The starting design was an antibody Fv modelled against a ferric uptake regulator family protein from Streptomyces. Its heavy-chain loops lay across a target helix, while the light chain met the target's N-terminal stretch and a neighboring patch. All structures and outcomes here are a model's predictions, and none has been checked by experiment.

Target sequence: MITPPRWGCAEWRRENLLAAISEQGGEWTVGRVKQIYRRWLRRHIYRHTIRLDLARLHRDGHLDRHGDGTPRRFYTLRQEGATS

Starting design: VH: EVKLVESGGDLVKPGGSLKLSCAASGFTIRYHPMSWVRQTPDKRLEWVATITALRSKKYYPDSVKGRFTISRDNAKNTLYLQMSSLKSEDTAMYYCARRQLSNDELEMYWGQGTTVTVSS VL: DIELTQSPSSLTVTAGEKVTMSCKSSQSLPSLFFGGSPLTWYQQKPGQPPKLLIYWTSKRASGVPDRFTGSGSGRDFTLTISSVQAEDLAVYYCQNLNRFFWTFGAGTKLELK

Co-folded model of the target and the binder:
């Protein structure tokens, strides 16, 4: 039996974040994600939590990561034609 | 332009099976949780299934759990609802739906619906 | 599970009248960070799918006239139409959009005399 995710849990955040990235496109930093999470959620979301959400979406093959080894890390939607 | 088109509704007898389709265009179904909602003849709206994007988790109310299966084919950009052990109370207009959260906007997309009638 | 109870089940009014309808939740709905609760209103005209009217309790969807106002908090929510027009004849549903589980009220039917 699968328990439905509650508002603001990790699964809920990542589902809605992926959908928003797909619709808006562009470059997604921790700061950009923080802004959209503040609009959706009632509570403060630490930057570490945001980094984990982006990293999970990257690890799962949904996002491309950029700026490794620099202070400016950001993500873009992985193009469907490259991977599915 | 986001568009959802349901099909596959039919007249079936109790105990029968039916598979509904929802063809999506204007967006990539892979990235969005998708849902089925039905409207019974008394005009009540009832959610019947959701499939998530990330792990394809499937959620159902108790009224259809074990009898209905939501699925999708990302290559065809199509959502499905497989119904089995159909009962007269499953008679309804079936809509597929997509909820979109953007910055500070909520958008809801509904198809036109497809009618399922379960009667002797 | 959250249940939503709408009242009245139907209303018959004269064009230009103010209309108020209620949606009561069996459990208190959470407040969102920037205000409001995840309580949504739909308008449905015959032969059409539901149309998003109000979300986050009080925010009007794109293209929705100013005469539609949503309010409430906790368990008690209200949709108000300040001056009913002929095109407002429809069934109005509230919905809890808090989880992947969607819960709808039974609807309030609005008719003109």
């Amino acid at each position: 039996m699968i328990t439905p995710p509650r508002w603001g849990c990790a699964e809920w955040r990542r589902e809605n974040l992926l959908a928003a990235i797909s619709e808006q496109g562009g470059e997604w930093t921790v700061g950009r994600v923080k802004q959209i999470y503040r609009r959706w959620l009632r509570r403060h979301i630490y930057r570490h939590t945001i980094r984990l959400d982006l990293a999970r979406l990257h690890r799962d093959g949904h996002l491309d990561r950029h700026g490794d080894g620099t202070p400016r890390r950001f993500y873009t939607l992985r193009q469907e034609g490259a991977t599915s | 332009e986001v568009k959802l088109v349901e099909s596959g509704g039919d007249l079936v007898k109790p105990g029968g099976s039916l598979k509904l389709s929802c063809a999506a265009s204007g967006f990539t179904i892979r990235y969005h949780p998708m849902s089925w909602v039905r409207q019974t003849p008394d005009k009540r709206l009832e959610w019947v299934a959701t499939i998530t994007a990330l792990r394809s988790k499937k959620y159902y109310p108790d009224s259809v759990k074990g009898r209905f299966t939501i699925s999708r084919d990302n290559a065809k950009n199509t959502l499905y609802l497989q119904m089995s052990s159909l009962k007269s109370e499953d008679t309804a207009m079936y809509y597929c739906a997509r909820r979109q959260l953007s910055n500070d906007e909520l958008e809801m997309y509904w198809g036109q619906g497809t009618t399922v009638t379960v009667s002797s | 599970d959250i249940e939503l109870t709408q009242s009245p089940s139907s209303l018959t009014v004269t064009a230009g009248e103010k209309v108020t309808m209620s949606c009561k939740s069996s459990q208190s709905l959470p407040s969102l960070f920037f205000g409001g609760s995840p309580l949504t209103w739909y308008q449905q005209k015959p032969g059409q799918p539901p149309k998003l009217l109000i979300y986050w309790t009080s925010k009007r969807a794109s293209g929705v006239p100013d005469r539609f106002t949503g309010s409430g908090s906790g368990r008690d929510f209200t949709l108000t139409i300040s001056s009913v027009q002929a095109e407002d004849l429809a069934v109005y549903y509230c919905q809890n959009l808090n989880r992947f589980f969607w819960t709808f009220g039974a609807g309030t039917k609005l008719e003109l005399k």

H: and L: mark the binder's heavy and light chains, each numbered sequentially, and residues without a prefix belong to the target. H:Y31 rested on L18, S22 and L77. In CDR-H2, H:T52, H:A53 and H:L54 surrounded E15, and H:K57 formed a salt bridge with E11. H:H32 and H:R98 held E23, while H:L101 in CDR-H3 lay against W12, N16 and W40. The light chain covered P4, P5, W7, L41 and R42.

The first variant combined H:P33L, H:L101F and L:S31G, and its predicted binding was stronger. H:F101 kept W12 and W40 and reached W7 in place of N16, plausibly because a flat ring suits a cluster of tryptophans. H:L33 only grazed E15, as the proline had, and L:31 made no lasting contact either way. No single swap could be credited, and all three were carried forward in the best design so far.

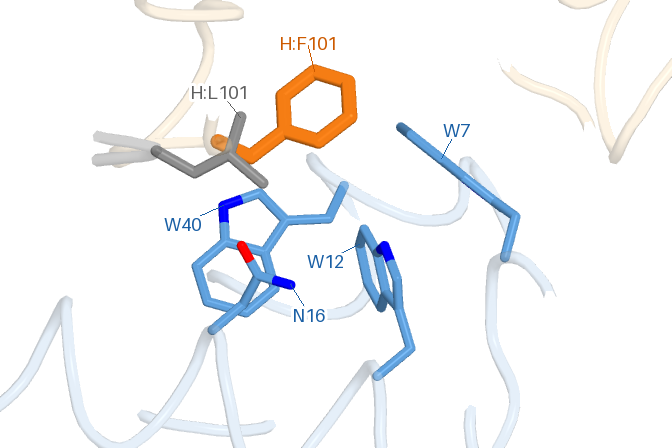
H:L101F beside W7, W12, N16 and W40, with the old side chain gray, the new one orange and the target's residues blue. Dashes in these pictures mark polar contacts in a single prediction; the discussion ignores those that don't recur across predictions.

With H:F101L, H:N103D and L:F101Y, predicted binding was weaker. The restored leucine traded W7 back for N16, and L:Y101 lost the phenylalanine's contact with P4. H:D103 still hydrogen-bonded to Q24, so the lost ring contacts were the more visible suspects.

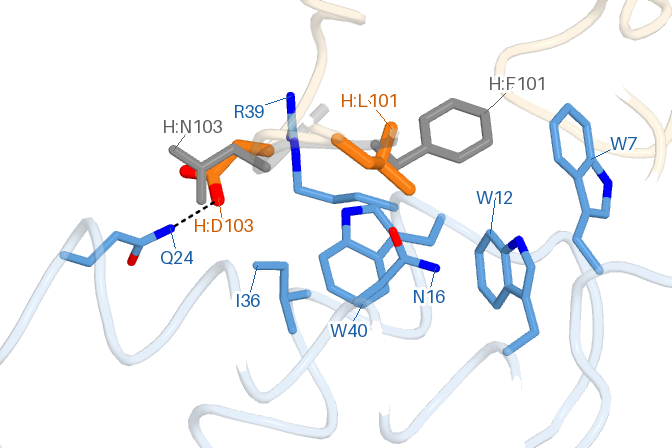
H:F101L and H:N103D with W7, W12, Q24 and W40.

Pairing H:Y59W with H:D104Y left predicted binding about the same. H:Y104 packed against I36 and R39, where the aspartate had only brushed R39. However, H:W59 gave up the tyrosine's contact with P5 and its hydrogen bond to E11. Gains and losses may have cancelled, and neither swap was kept.

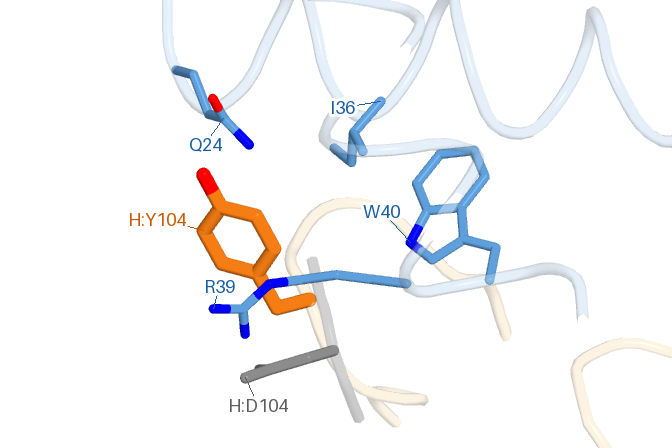
H:D104Y near I36 and R39.

H:L33K and H:L54P made the design far less likely to bind, by the model, which found no reliable pose. H:L54 had lain against R14, E15 and L18 and hydrogen-bonded to E15 through its backbone. Proline lacks an amide hydrogen and restricts the loop's shape, so it may have disrupted that arrangement.

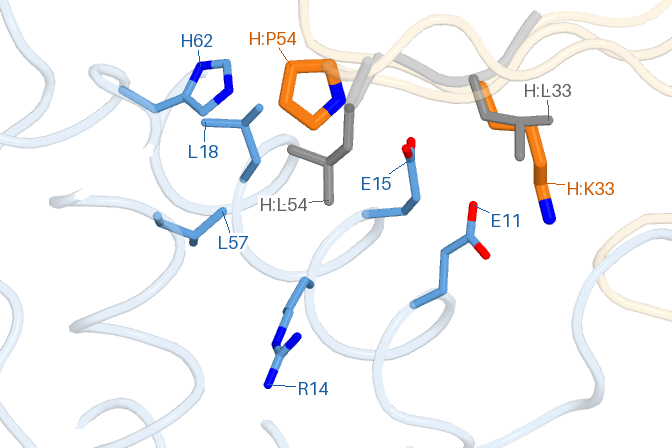
H:L54P and H:L33K laid onto the earlier pose, near R14, E15 and L18.

Predicted binding was also much weaker with H:F27Y, H:Y31W and H:L54N. H:F27 had hardly met E23, but the other two positions had flanked L18. A bulkier ring on one side and a polar amide on the other may have fitted that leucine poorly, though the complex was too uncertain to tell.

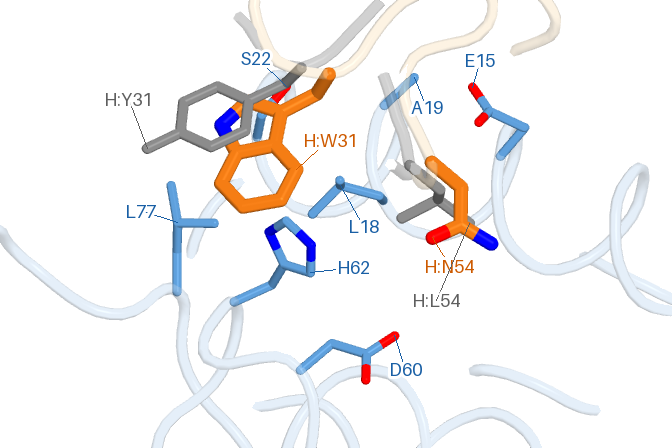
H:L54N and H:Y31W laid onto the earlier pose, around E15, L18 and S22.

The next variant carried H:A53V and H:L54F and was much less likely to bind, by the model. Both original residues had offered backbone hydrogen bonds to E15. Enlarging them together could have crowded the loop away from the helix, but no dependable pose emerged to show it.

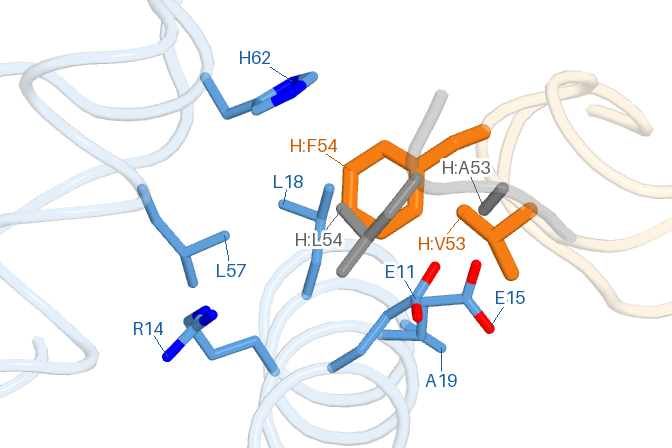
H:L54F and H:A53V with R14, E15, L18 and L57.

H:L33S with H:R98S gave far weaker predicted binding and no settled placement on the target. H:L33 had made little contact, whereas H:R98 had formed a salt bridge with E23. Serine is short and uncharged, which made the missing charge pair a plausible cause.

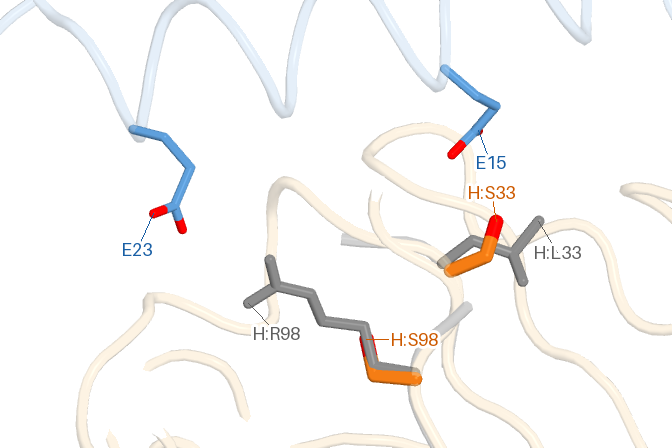
H:L33S and H:R98S laid onto the earlier pose, with E15 and E23.

After H:L33G and L:F33Y, the design was less likely to bind, by the model. H:G33 gained a backbone hydrogen bond to E15, and the ring at L:33 moved from R43 to R38, R39 and R42, while H:F101 lost W12. The contacts did not clearly explain the decline, although glycine may have loosened the loop.

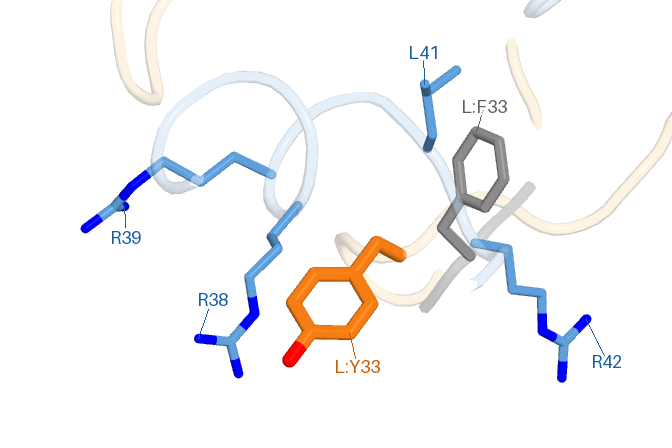
L:F33Y near R38, R39 and R42, with the old binder laid onto the new pose.

Combining H:Y31L with H:R98S made predicted binding much weaker. The leucine still touched L18, S22 and L77, but the serine could not replace the salt bridge to E23. The binder shifted, separating H:H32 from E23, H:T52 from E15 and H:F101 from W12. Both variants with H:R98S had now fared badly, suggesting that the arginine anchored the pose.

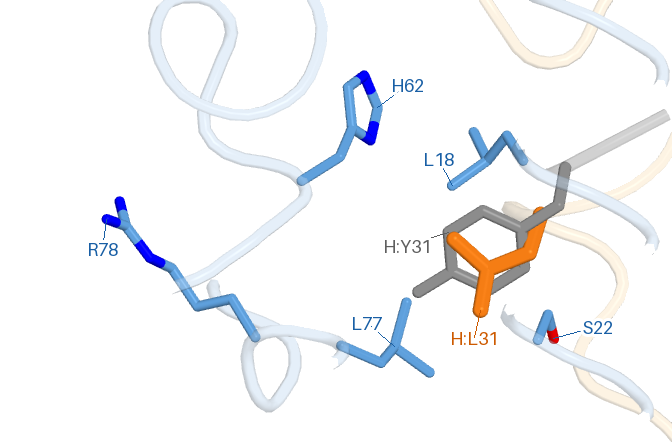
H:Y31L against L18, S22 and L77.

H:F101L, L:F33L and L:F34S together brought no clear change in predicted binding, and were not kept. H:L101 lost W7 and W12 but retained W40 and made a backbone hydrogen bond to N16. L:L33 added L41 to its contact with R43, while L:S34 kept only a trace of the phenylalanine's contact with R42 and R43. A ring at H:101 therefore seemed dispensable in this combination.

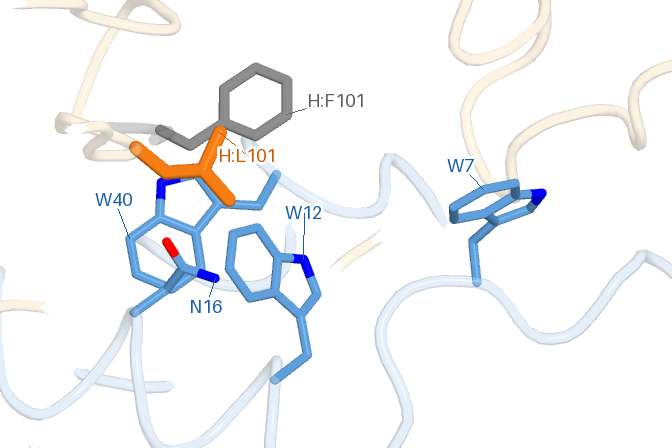
H:F101L among W7, W12, N16 and W40.

A variant with H:F101Y, L:R99K and L:F100I was about as likely to bind, by the model, as the best design so far, which stayed in place. H:Y101 sat against W12, N16 and W40. L:K99 reached W7 and W12, whereas the arginine had skimmed T3 through R6. L:I100 met W7 but lost P5, W12 and E15, along with a backbone hydrogen bond to P5. The tryptophan patch appeared to accept several arrangements.

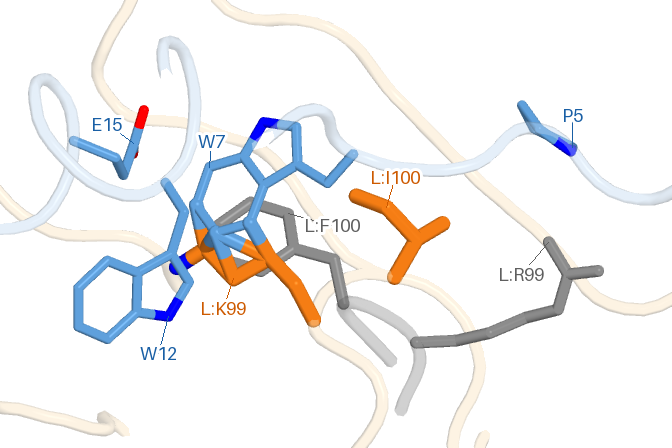
L:R99K and L:F100I near P5, W7, W12 and E15, with the old binder laid onto the new pose.

Predicted binding became far weaker with H:T52K, H:R98Y and H:S102D, and the model could not place the binder reliably. H:S102 had only grazed W40, but the other swaps removed both the compact threonine against E15 and the arginine paired with E23. Either loss could have mattered.

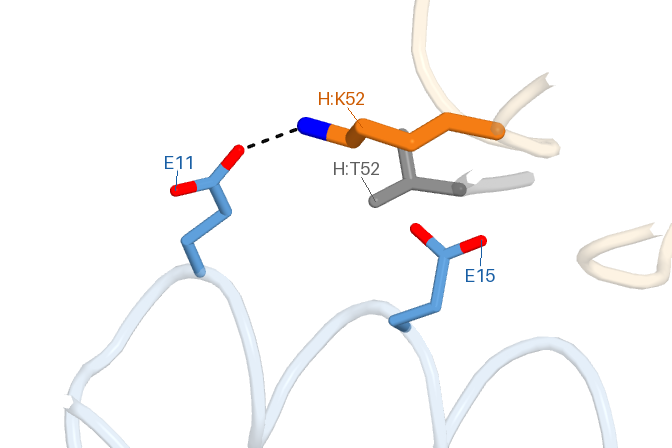
H:T52K beside E11 and E15.

H:T52R and L:F34L left the design much less likely to bind, by the model. H:R52 formed salt bridges with E11 and E15, but the pose moved, and L:34 went from R42 and R43 to W12 and W40. H:F101 lost W12, H:N103 lost Q24, and H:R55 came close to the similarly charged R59. The new charge pairs may have come at the expense of the wider fit.

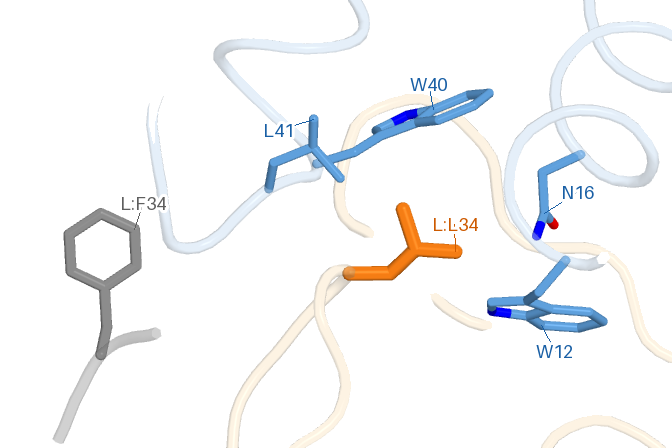
L:F34L with W12 and W40, with the old binder laid onto the new pose.

For H:T52S, H:L54P and L:F101N, predicted binding was far weaker, with no trustworthy pose. Serine removed a methyl group from a residue that had packed against E15, proline again constrained the same loop, and asparagine replaced the ring on P4. Their separate effects could not be distinguished.

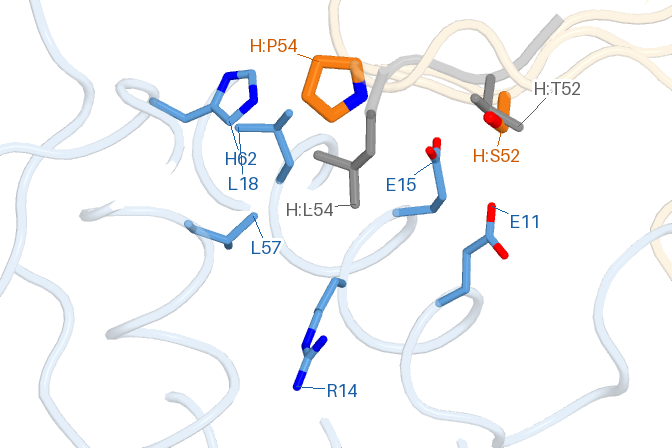
H:L54P and H:T52S laid onto the earlier pose, around R14, E15 and L18.

The variant with H:Y31M, H:T52G and L:L32S was far less likely to bind, by the model, and its placement was uncertain. The original residues had covered the L18 patch, E15 and W7, respectively. Their replacements were more flexible or smaller, so the binder probably lost close packing in several places at once.

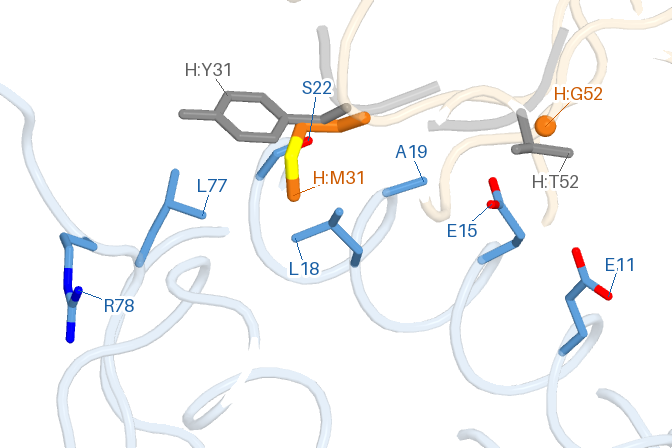
H:Y31M and H:T52G laid onto the earlier pose, with E15, L18, S22 and L77.

Swapping in H:Y31Q and L:F34M weakened predicted binding. H:Q31 left L18, S22 and L77 to hydrogen-bond with H62, while L:M34 exchanged R42 and R43 for a backbone hydrogen bond to W40. As the binder shifted, H:R30 gained D60 and H62, but H:H32 lost A19 and E23. The new polar contacts apparently did not make up for the lost packing.

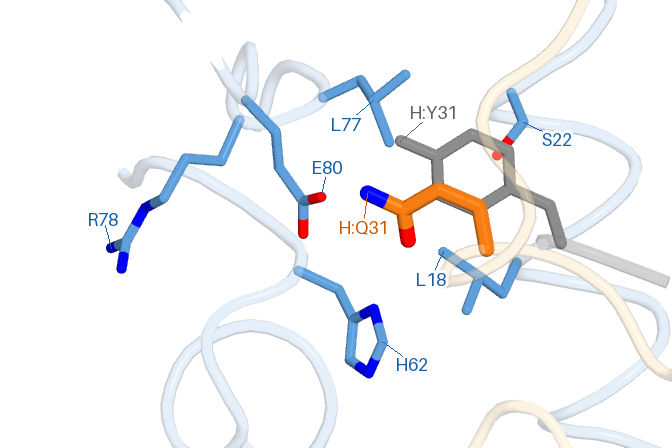
H:Y31Q near L18, S22, H62 and L77.

With H:L54T and L:R99Y, the design was more likely to bind, by the model. H:T54 kept the leucine's contacts and added L57, a side-chain hydrogen bond to E15 and a backbone hydrogen bond to H62. Threonine's methyl and hydroxyl plausibly suited this partly nonpolar, partly charged site. L:Y99 settled against W12 and E15, where the arginine had only skimmed the N-terminal stretch, although L:F100 lost W12 and H:N103 lost Q24. Both swaps were kept, with the credit undivided.

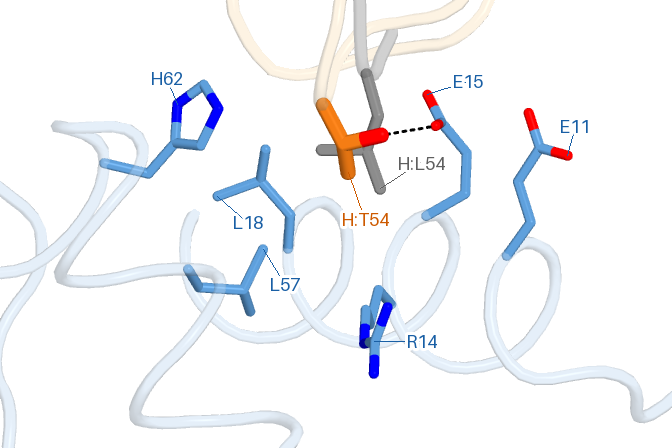
H:L54T with R14, E15, L18, L57 and H62.

That variant was the best overall, carrying H:P33L, H:L54T, H:L101F, L:S31G and L:R99Y. Its predicted binding was much stronger than the starting design's, though the model was only moderately confident in the interface.

Final design: VH: EVKLVESGGDLVKPGGSLKLSCAASGFTIRYHLMSWVRQTPDKRLEWVATITATRSKKYYPDSVKGRFTISRDNAKNTLYLQMSSLKSEDTAMYYCARRQFSNDELEMYWGQGTTVTVSS VL: DIELTQSPSSLTVTAGEKVTMSCKSSQSLPGLFFGGSPLTWYQQKPGQPPKLLIYWTSKRASGVPDRFTGSGSGRDFTLTISSVQAEDLAVYYCQNLNYFFWTFGAGTKLELK

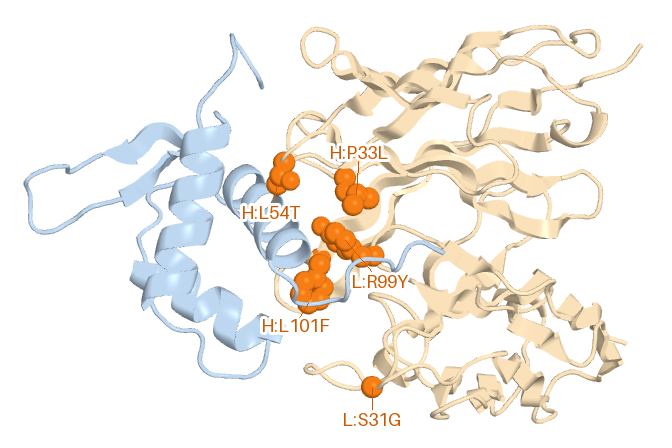
The whole final complex, with the target pale blue, the binder pale orange and the side chains that differ from the start as orange spheres.

The predictions favored a binder that gripped the target helix at both E15 and E23. Around E15, that meant compact residues: threonine at H:52, alanine at H:53 and threonine at H:54, with the loop's backbone free to hydrogen-bond. E23 was best served by arginine at H:98 alongside histidine at H:32, and the L18, S22 and L77 patch by tyrosine at H:31. H:K57 and H:Y59 supplied polar partners for E11. On the more tolerant surface formed by W7, W12 and W40, the favored design used rings at H:101, L:34 and L:99, with L:F100 and L:F101 covering P5 and P4.

The predictions argued against replacing H:Y31, H:T52 or H:R98, against lysine, serine or glycine at H:33, and against proline, asparagine or phenylalanine at H:54. Each of these came with other swaps, so the evidence was strongest where a pattern repeated. Extra salt bridges or hydrogen bonds were not favored when the binder shifted on the helix as they formed.